Let's begin with the starting design, a 64-residue minibinder modelled against a BD-FAE-like domain-containing protein from Pseudomonadota. Nothing here comes from the bench: the structures and the effects on binding are all computed predictions.

The target sequence: MTTPYKGMDAALLEAEYNLRARRGSDFEDLVERWLERSATQRNSPGAKVDLAYGAGVREKLDWFSGSEPDGPALIFIHGGYWQRGDKSMYSFVTESFVEHGVSVAVINYNLTPSVRMPQIPPQIQKAVSWVWQNAPDLGFARDKLFISGHSAGGHLTARMMATDWPSVDASLPADLVRGGIPISGLYELEPLVHTSINEGPQMDIAEARAESPCNIPPVTNAPQLVAVGGGETAEFLRQSDDYSNQYRTDERIMERFDVRKDDHFDELETLARPDSLFFEKCMQLITV

The starting binder: MSREELQRKMYEEVLKAEPVQKISELSYAYRVEVDGKTYYVAVIVEDVGGKQKIIQIDIFFIYN

The predicted pose of the binder on its target:
């Protein structure tokens, strides 16, 4: 039969991108663990929950103050294929960074189908701008702002590396974002059009291409750590390989990194361990 | 099932359930079942005249 995308039929694309189906019966245990660990982190002394970066219900972020005055800050963007997810599940990721002097913002954003895909990157830009503009009140050095995200959040991280910040607001510096850590990101969205993943976003081919980081290059030489679980599907591995290779230059570091043999979800638990190589790589980028 | 119908059914289930976690002053995590599927959801409320009113339900995860 006619193949939907680059020699892959619809069934293969579904299997390569529908990652929840690949986890066995322990997936609910993972969800409960993330909820419990994140609740603990939100109750920590340095946490400020539900800071509004806009008027919308989902225009909120949680702030976790690092221990170092005027230290760096990291914005973390959750996944869920632009149609699911909430910041409250991901607070556990912040613990290791906070203990090492890095403040973390975990942000929410509007989800499809309540909004369309082109509306999401501008909303992330609004959150990033807000964090930068509020650096004095938040207590971090605003020339040390970094962005990370998982899955759909990795896609959004790449979109932020491709943002011309002065065109968003004339007061913002061009080098506002000093580095990026997209984790198991999606940089080529066209394959998703043919899968059940597209039920929320409802992209046509033109929209998928227009929202793809492979068509929207980084605008500075800020370094990136392009991470993906070493045990992920061939398509997720290819996405990270292609993104890092496409934008690596003599002046721009695009470091391709396998997170152990982790799957799409275990890699975040690895990130949360301060003795992991993944966490060490992140800290090296943030403290260059 | 339409997304509107799913939202309505989730709303009905949330009204009958207890939250599994208080996330913040105006948000709660719930675990509900709709048509044989388990949903973990964030339920956002606002205070209206001394009562909390559900204004949004966002899905974290779906599990069969």

The binder sits with its beta sheet against the target. On its first strand, Q21 and I23 hydrogen-bond to the target's R42, and S24 to the target's D50. On its third, Y40 lies along a target helix, while A42 and I44 rest on target loops. Its fourth strand makes a long run of contacts, including a salt bridge from D58 to the target's R58 and a backbone hydrogen bond from I59 to the target's G85. From the binder's first helix, R3 reaches the target's P113.

Each round makes a mutation in the best design so far, which we'll call the reference.

## Round 1: A42H

If the binder is given A42H, it will likely bind the target far worse. In the reference, this third-strand alanine rests its methyl group on the target's D86. With histidine there, no reliable placement of the binder emerges, so we have no new contacts to read. A reasonable inference is that the ring needs more room than the site offers. We keep alanine.

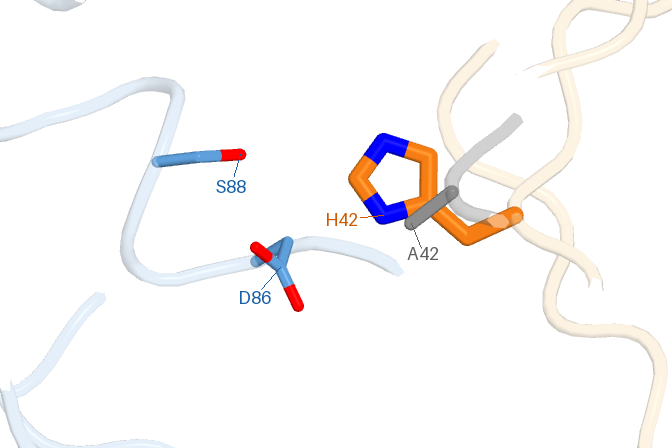
The A42H mutation, with the old side chain in gray, the new one in orange, and target residues D86 and S88 in blue. Dashes in these pictures mark polar contacts in a single prediction; the text counts only contacts that most of the models share.

## Round 2: Q21R

Carrying Q21R, the binder is predicted to interact with the target much more weakly than the reference does. On the first strand, glutamine hydrogen-bonds to the target's R42 and the backbone of its L35, and leans on its A39. Arginine merely lies against L35, and the binder's Y40 also loses hold of the target's E28.

An amide can both donate and accept hydrogen bonds. Arginine's side chain only donates, and it brings a positive charge near the target's R42, which probably makes matters worse. Glutamine stays.

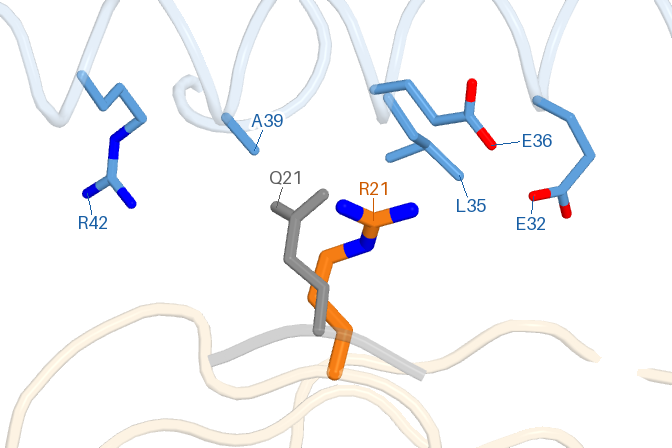
Q21R beside target residues E32, L35, E36, A39 and R42.

## Round 3: R3H

Here's what R3H does to this binder: it raises the predicted affinity. From the first helix, arginine touches the target's P113 and hydrogen-bonds to the backbone of its E199. Histidine keeps the proline contact and gives up the hydrogen bond, so the contacts alone don't explain the gain. Perhaps a compact ring suits proline better than a long, flexible, charged chain does. The reference now carries R3H.

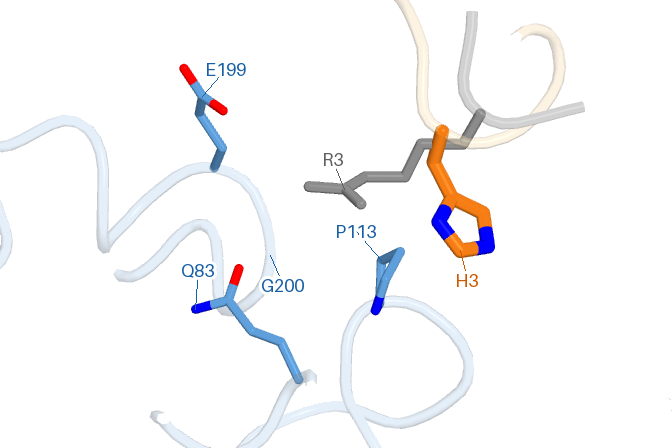
R3H with the target's Q83, P113, E199 and G200.

## Round 4: I44F

If I44F is made, binding to the target is expected to be better. Isoleucine on the third strand reaches only the target's V57, whereas phenylalanine covers both V57 and R58. A broad aromatic face can lie against a valine and an arginine side chain at once, a plausible source of the gain.

Elsewhere, the binder's F60 picks up a backbone hydrogen bond to the target's G85, while the binder's R31 and Y40 lose their polar links to the target's E28. We carry I44F forward with R3H.

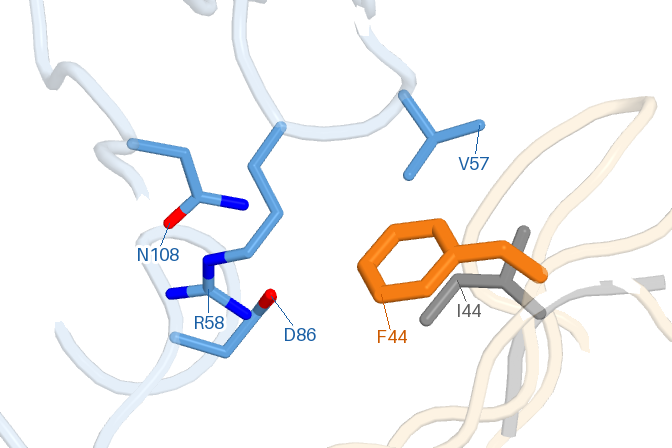
I44F among target residues V57, R58, D86 and N108.

## Round 5: Y40M

Now we come to Y40M, and predicted binding holds about level. In the current reference, this third-strand tyrosine simply rests on the target's L35, and methionine does the same. Either side chain seems able to supply the nonpolar surface that a leucine favors. Among the changes elsewhere, the binder gains a backbone hydrogen bond at Y63 and loses the one at F60. With no clear advantage to switching, tyrosine remains.

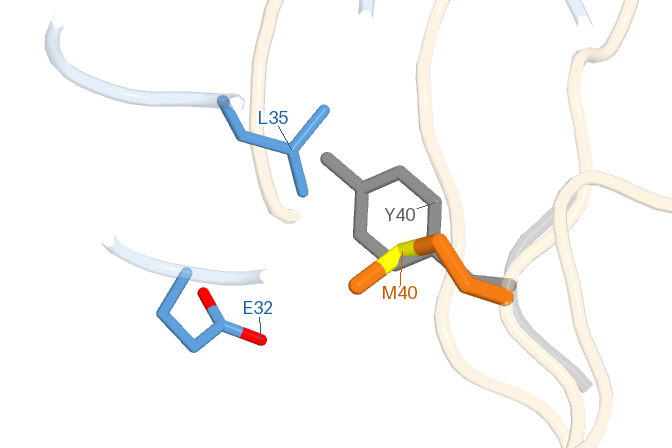
Y40M next to the target's E32 and L35.

## Round 6: H3F

The H3F variant, modelled in complex with the target, seems no different as a binder. Histidine and phenylalanine both sit against the target's P113. That fits our earlier reading of this helix position: a flat ring against proline may be what counts, with histidine's nitrogens adding little. The reference keeps histidine.

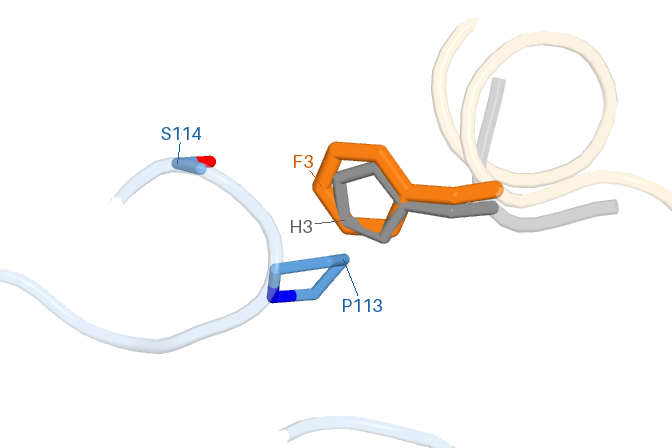
H3F alongside target residues P113 and S114.

## Round 7: Y63E

Give the binder Y63E, and it is predicted to bind much as before. Near the end of the fourth strand, tyrosine lies against the target's E28. Glutamate instead forms a salt bridge with the target's R20. The binder's Y40 also settles against the target's V31 and E32, while its F60 loses a backbone hydrogen bond. The new charge pair may only repay the lost packing and the cost of drawing charges out of water. We stay with tyrosine.

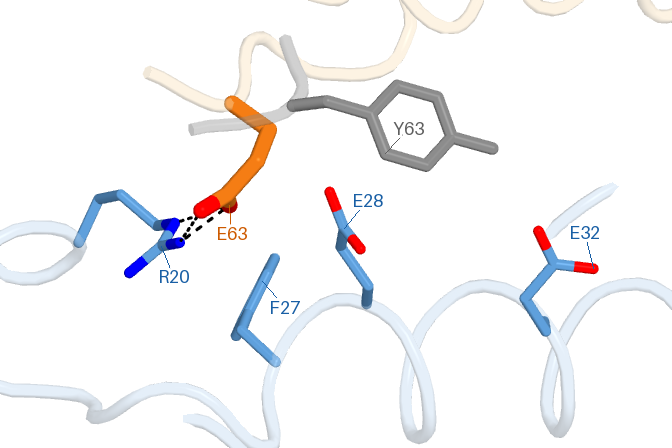
Y63E with the target's R20, F27, E28 and E32.

## Round 8: N64H

With N64H, the binder's computed interaction with the target roughly matches that of the reference. This is the binder's C-terminal loop residue, and its backbone hydrogen bond to the target's E28 survives the swap. Histidine also touches and hydrogen-bonds to the target's R20, while the binder's I23 slips off the target's S88. Chain ends are often mobile, which could be why the added contacts count for little. Asparagine stays.

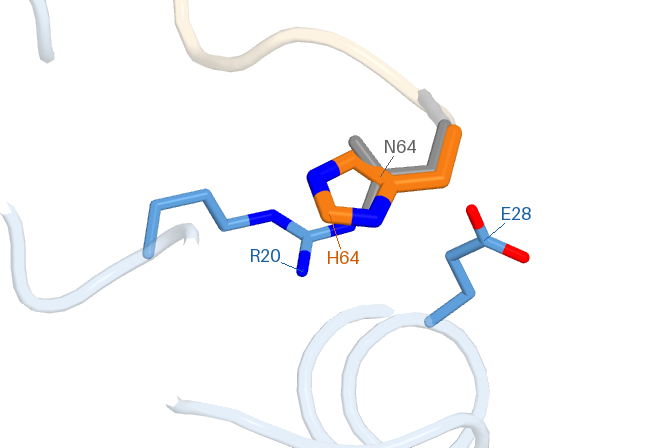
N64H near target residues R20 and E28.

## Round 9: S24T

What does S24T do to this binder? It leaves predicted affinity about where it was. Serine and threonine each offer a hydroxyl from the first strand, and each hydrogen-bonds to the target's D50, so the local job appears unchanged. Farther off, the binder's R31 and Y40 reconnect with the target's E28, while its F44 and Q56 lose some packing on the target's loop at V57 and R58. We keep serine.

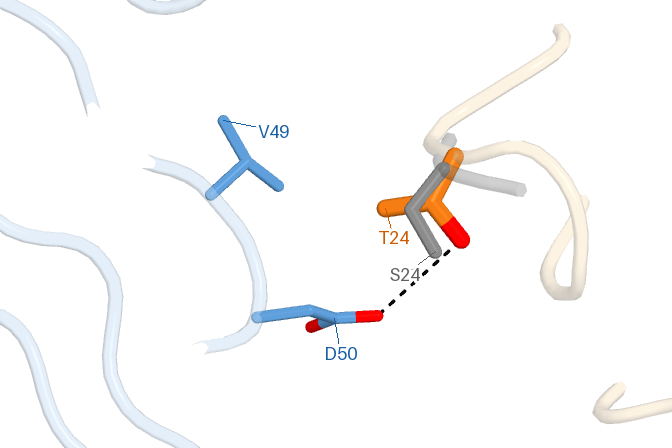
S24T beside the target's V49 and D50.

## Round 10: F60M

If we make F60M, binding is predicted to be better. In the fourth strand, phenylalanine contacts the target's L35, D86 and M89, with a backbone hydrogen bond to its G85. Methionine keeps only D86 and M89.

But look across the sheet: the binder's Q21 returns to the target's A39, and its R31 and Y40 regain a salt bridge and a hydrogen bond to the target's E28. A slimmer, flexible nonpolar side chain may let the sheet seat more comfortably. Those same contacts return with S24T without a net gain, though, so they may be only part of the story. F60M joins the reference.

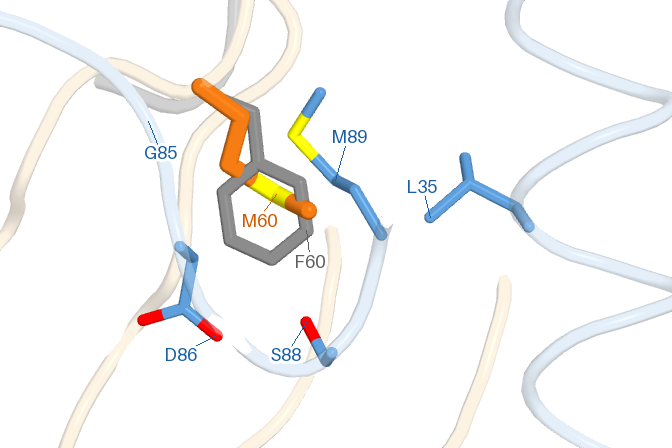
F60M among target residues L35, G85, D86, S88 and M89.

## Round 11: I55V

Turning to I55V, we see computed binding stay about the same. Isoleucine on the fourth strand rests against the target's V57, and valine, a carbon shorter, only grazes it. This contact presumably contributes little, perhaps because the binder's F44 and Q56 already cover that valine. Isoleucine is retained.

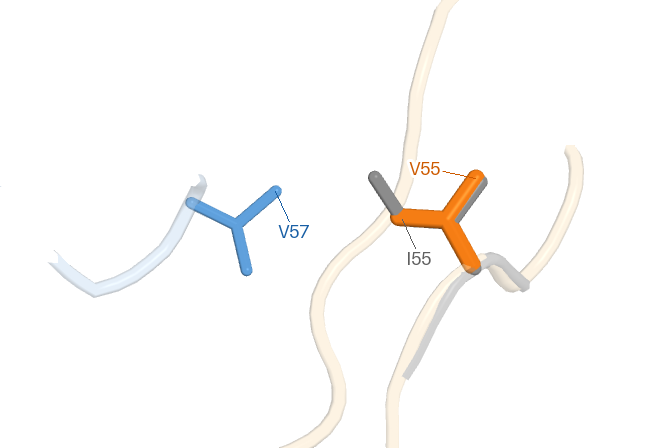
I55V and the target's V57.

## Round 12: Q56Y

Modelled with the target, the Q56Y variant appears to be a far weaker binder. Glutamine on the fourth strand touches the target's V57. Tyrosine keeps that contact, extends to the target's R58 and hydrogen-bonds to its S114, and the binder's M60 gains a backbone hydrogen bond as well.

These contacts don't account for the drop. The bulky ring might be awkward to accommodate, but that is a guess. Notice that a busier interface need not mean stronger predicted binding. Glutamine remains.

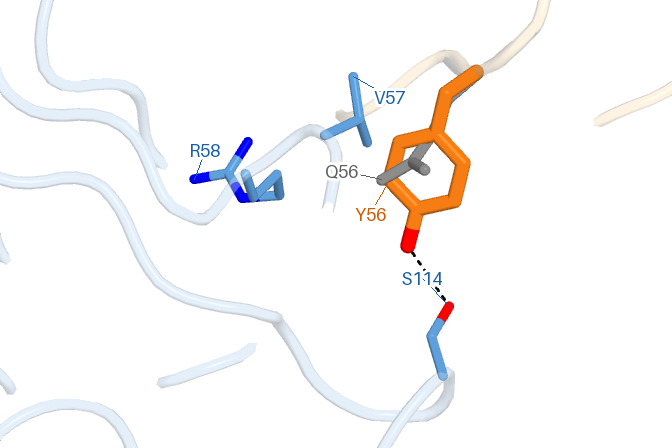
Q56Y with target residues V57, R58 and S114.

## Round 13: Y63N

Given Y63N, the binder is expected to bind about as well as the reference. Tyrosine now lies against the target's F27 and E28. Asparagine lets go of F27, stays on E28 and adds a hydrogen bond to it. Since glutamate is also tolerated here, this end of the fourth strand seems to accept quite different side chains, each finding its own partner. The reference is unchanged.

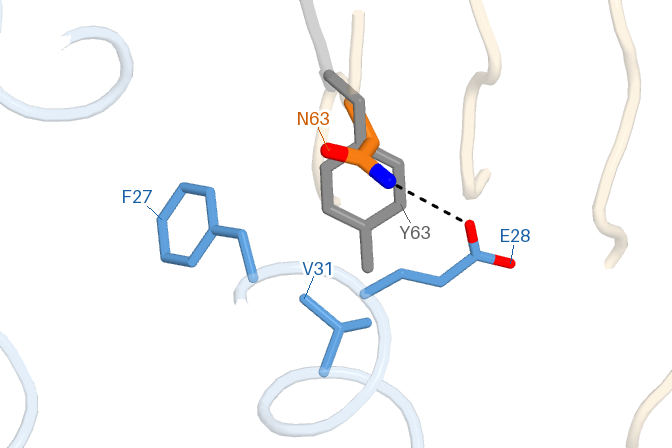
Y63N beside the target's F27, E28 and V31.

## Round 14: M60S

Carrying M60S, the binder forms a far weaker predicted interaction than the reference. Methionine packs against the target's D86 and M89. Serine loses both and makes only a backbone hydrogen bond to the target's G85.

The whole binder shifts. It picks up contacts with the target's E32 and L35, but its Q21 loses the hydrogen bonds to the target's R42 and L35 backbone. A small polar side chain probably leaves unfilled the space that methionine or phenylalanine occupies. We keep methionine.

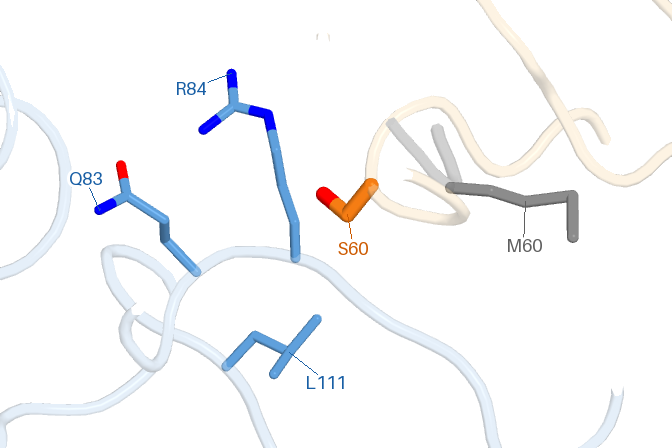
M60S, with the old binder laid onto the new pose, near target residues Q83, R84 and L111.

## What this target wants

The best design overall carries R3H, I44F and F60M. It is predicted to bind far better than the start, and its interface is modelled with confidence.

Its sequence: MSHEELQRKMYEEVLKAEPVQKISELSYAYRVEVDGKTYYVAVFVEDVGGKQKIIQIDIMFIYN

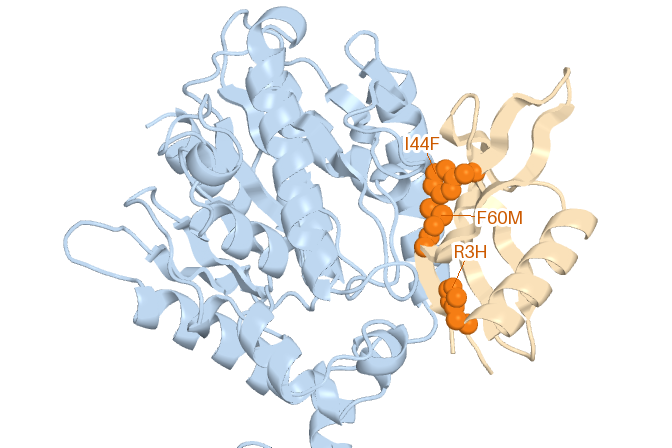
The whole final complex, with the target in pale blue, the binder in pale orange, and the side chains changed by R3H, I44F and F60M as orange spheres.

The predictions favor a binder whose sheet spans the target's helix and neighboring loops with well-fitted side chains. On the binder, that means phenylalanine at 44 over the target's V57 and R58, and methionine at 60 against the target's D86 and M89. At 3, they prefer a ring, histidine or phenylalanine, on the target's P113. They also favor keeping a hydrogen-bonding glutamine at 21, a small alanine at 42 and glutamine at 56.

Binder positions 24, 40, 55, 63 and 64 tolerate the alternatives tried. The binder's D58 salt bridge and I59 backbone hydrogen bond are present in both the starting and final designs, though no mutation tests them.

What the predictions warn against in the binder is histidine's bulk at 42, arginine at 21, tyrosine at 56, and a side chain as small and polar as serine at 60.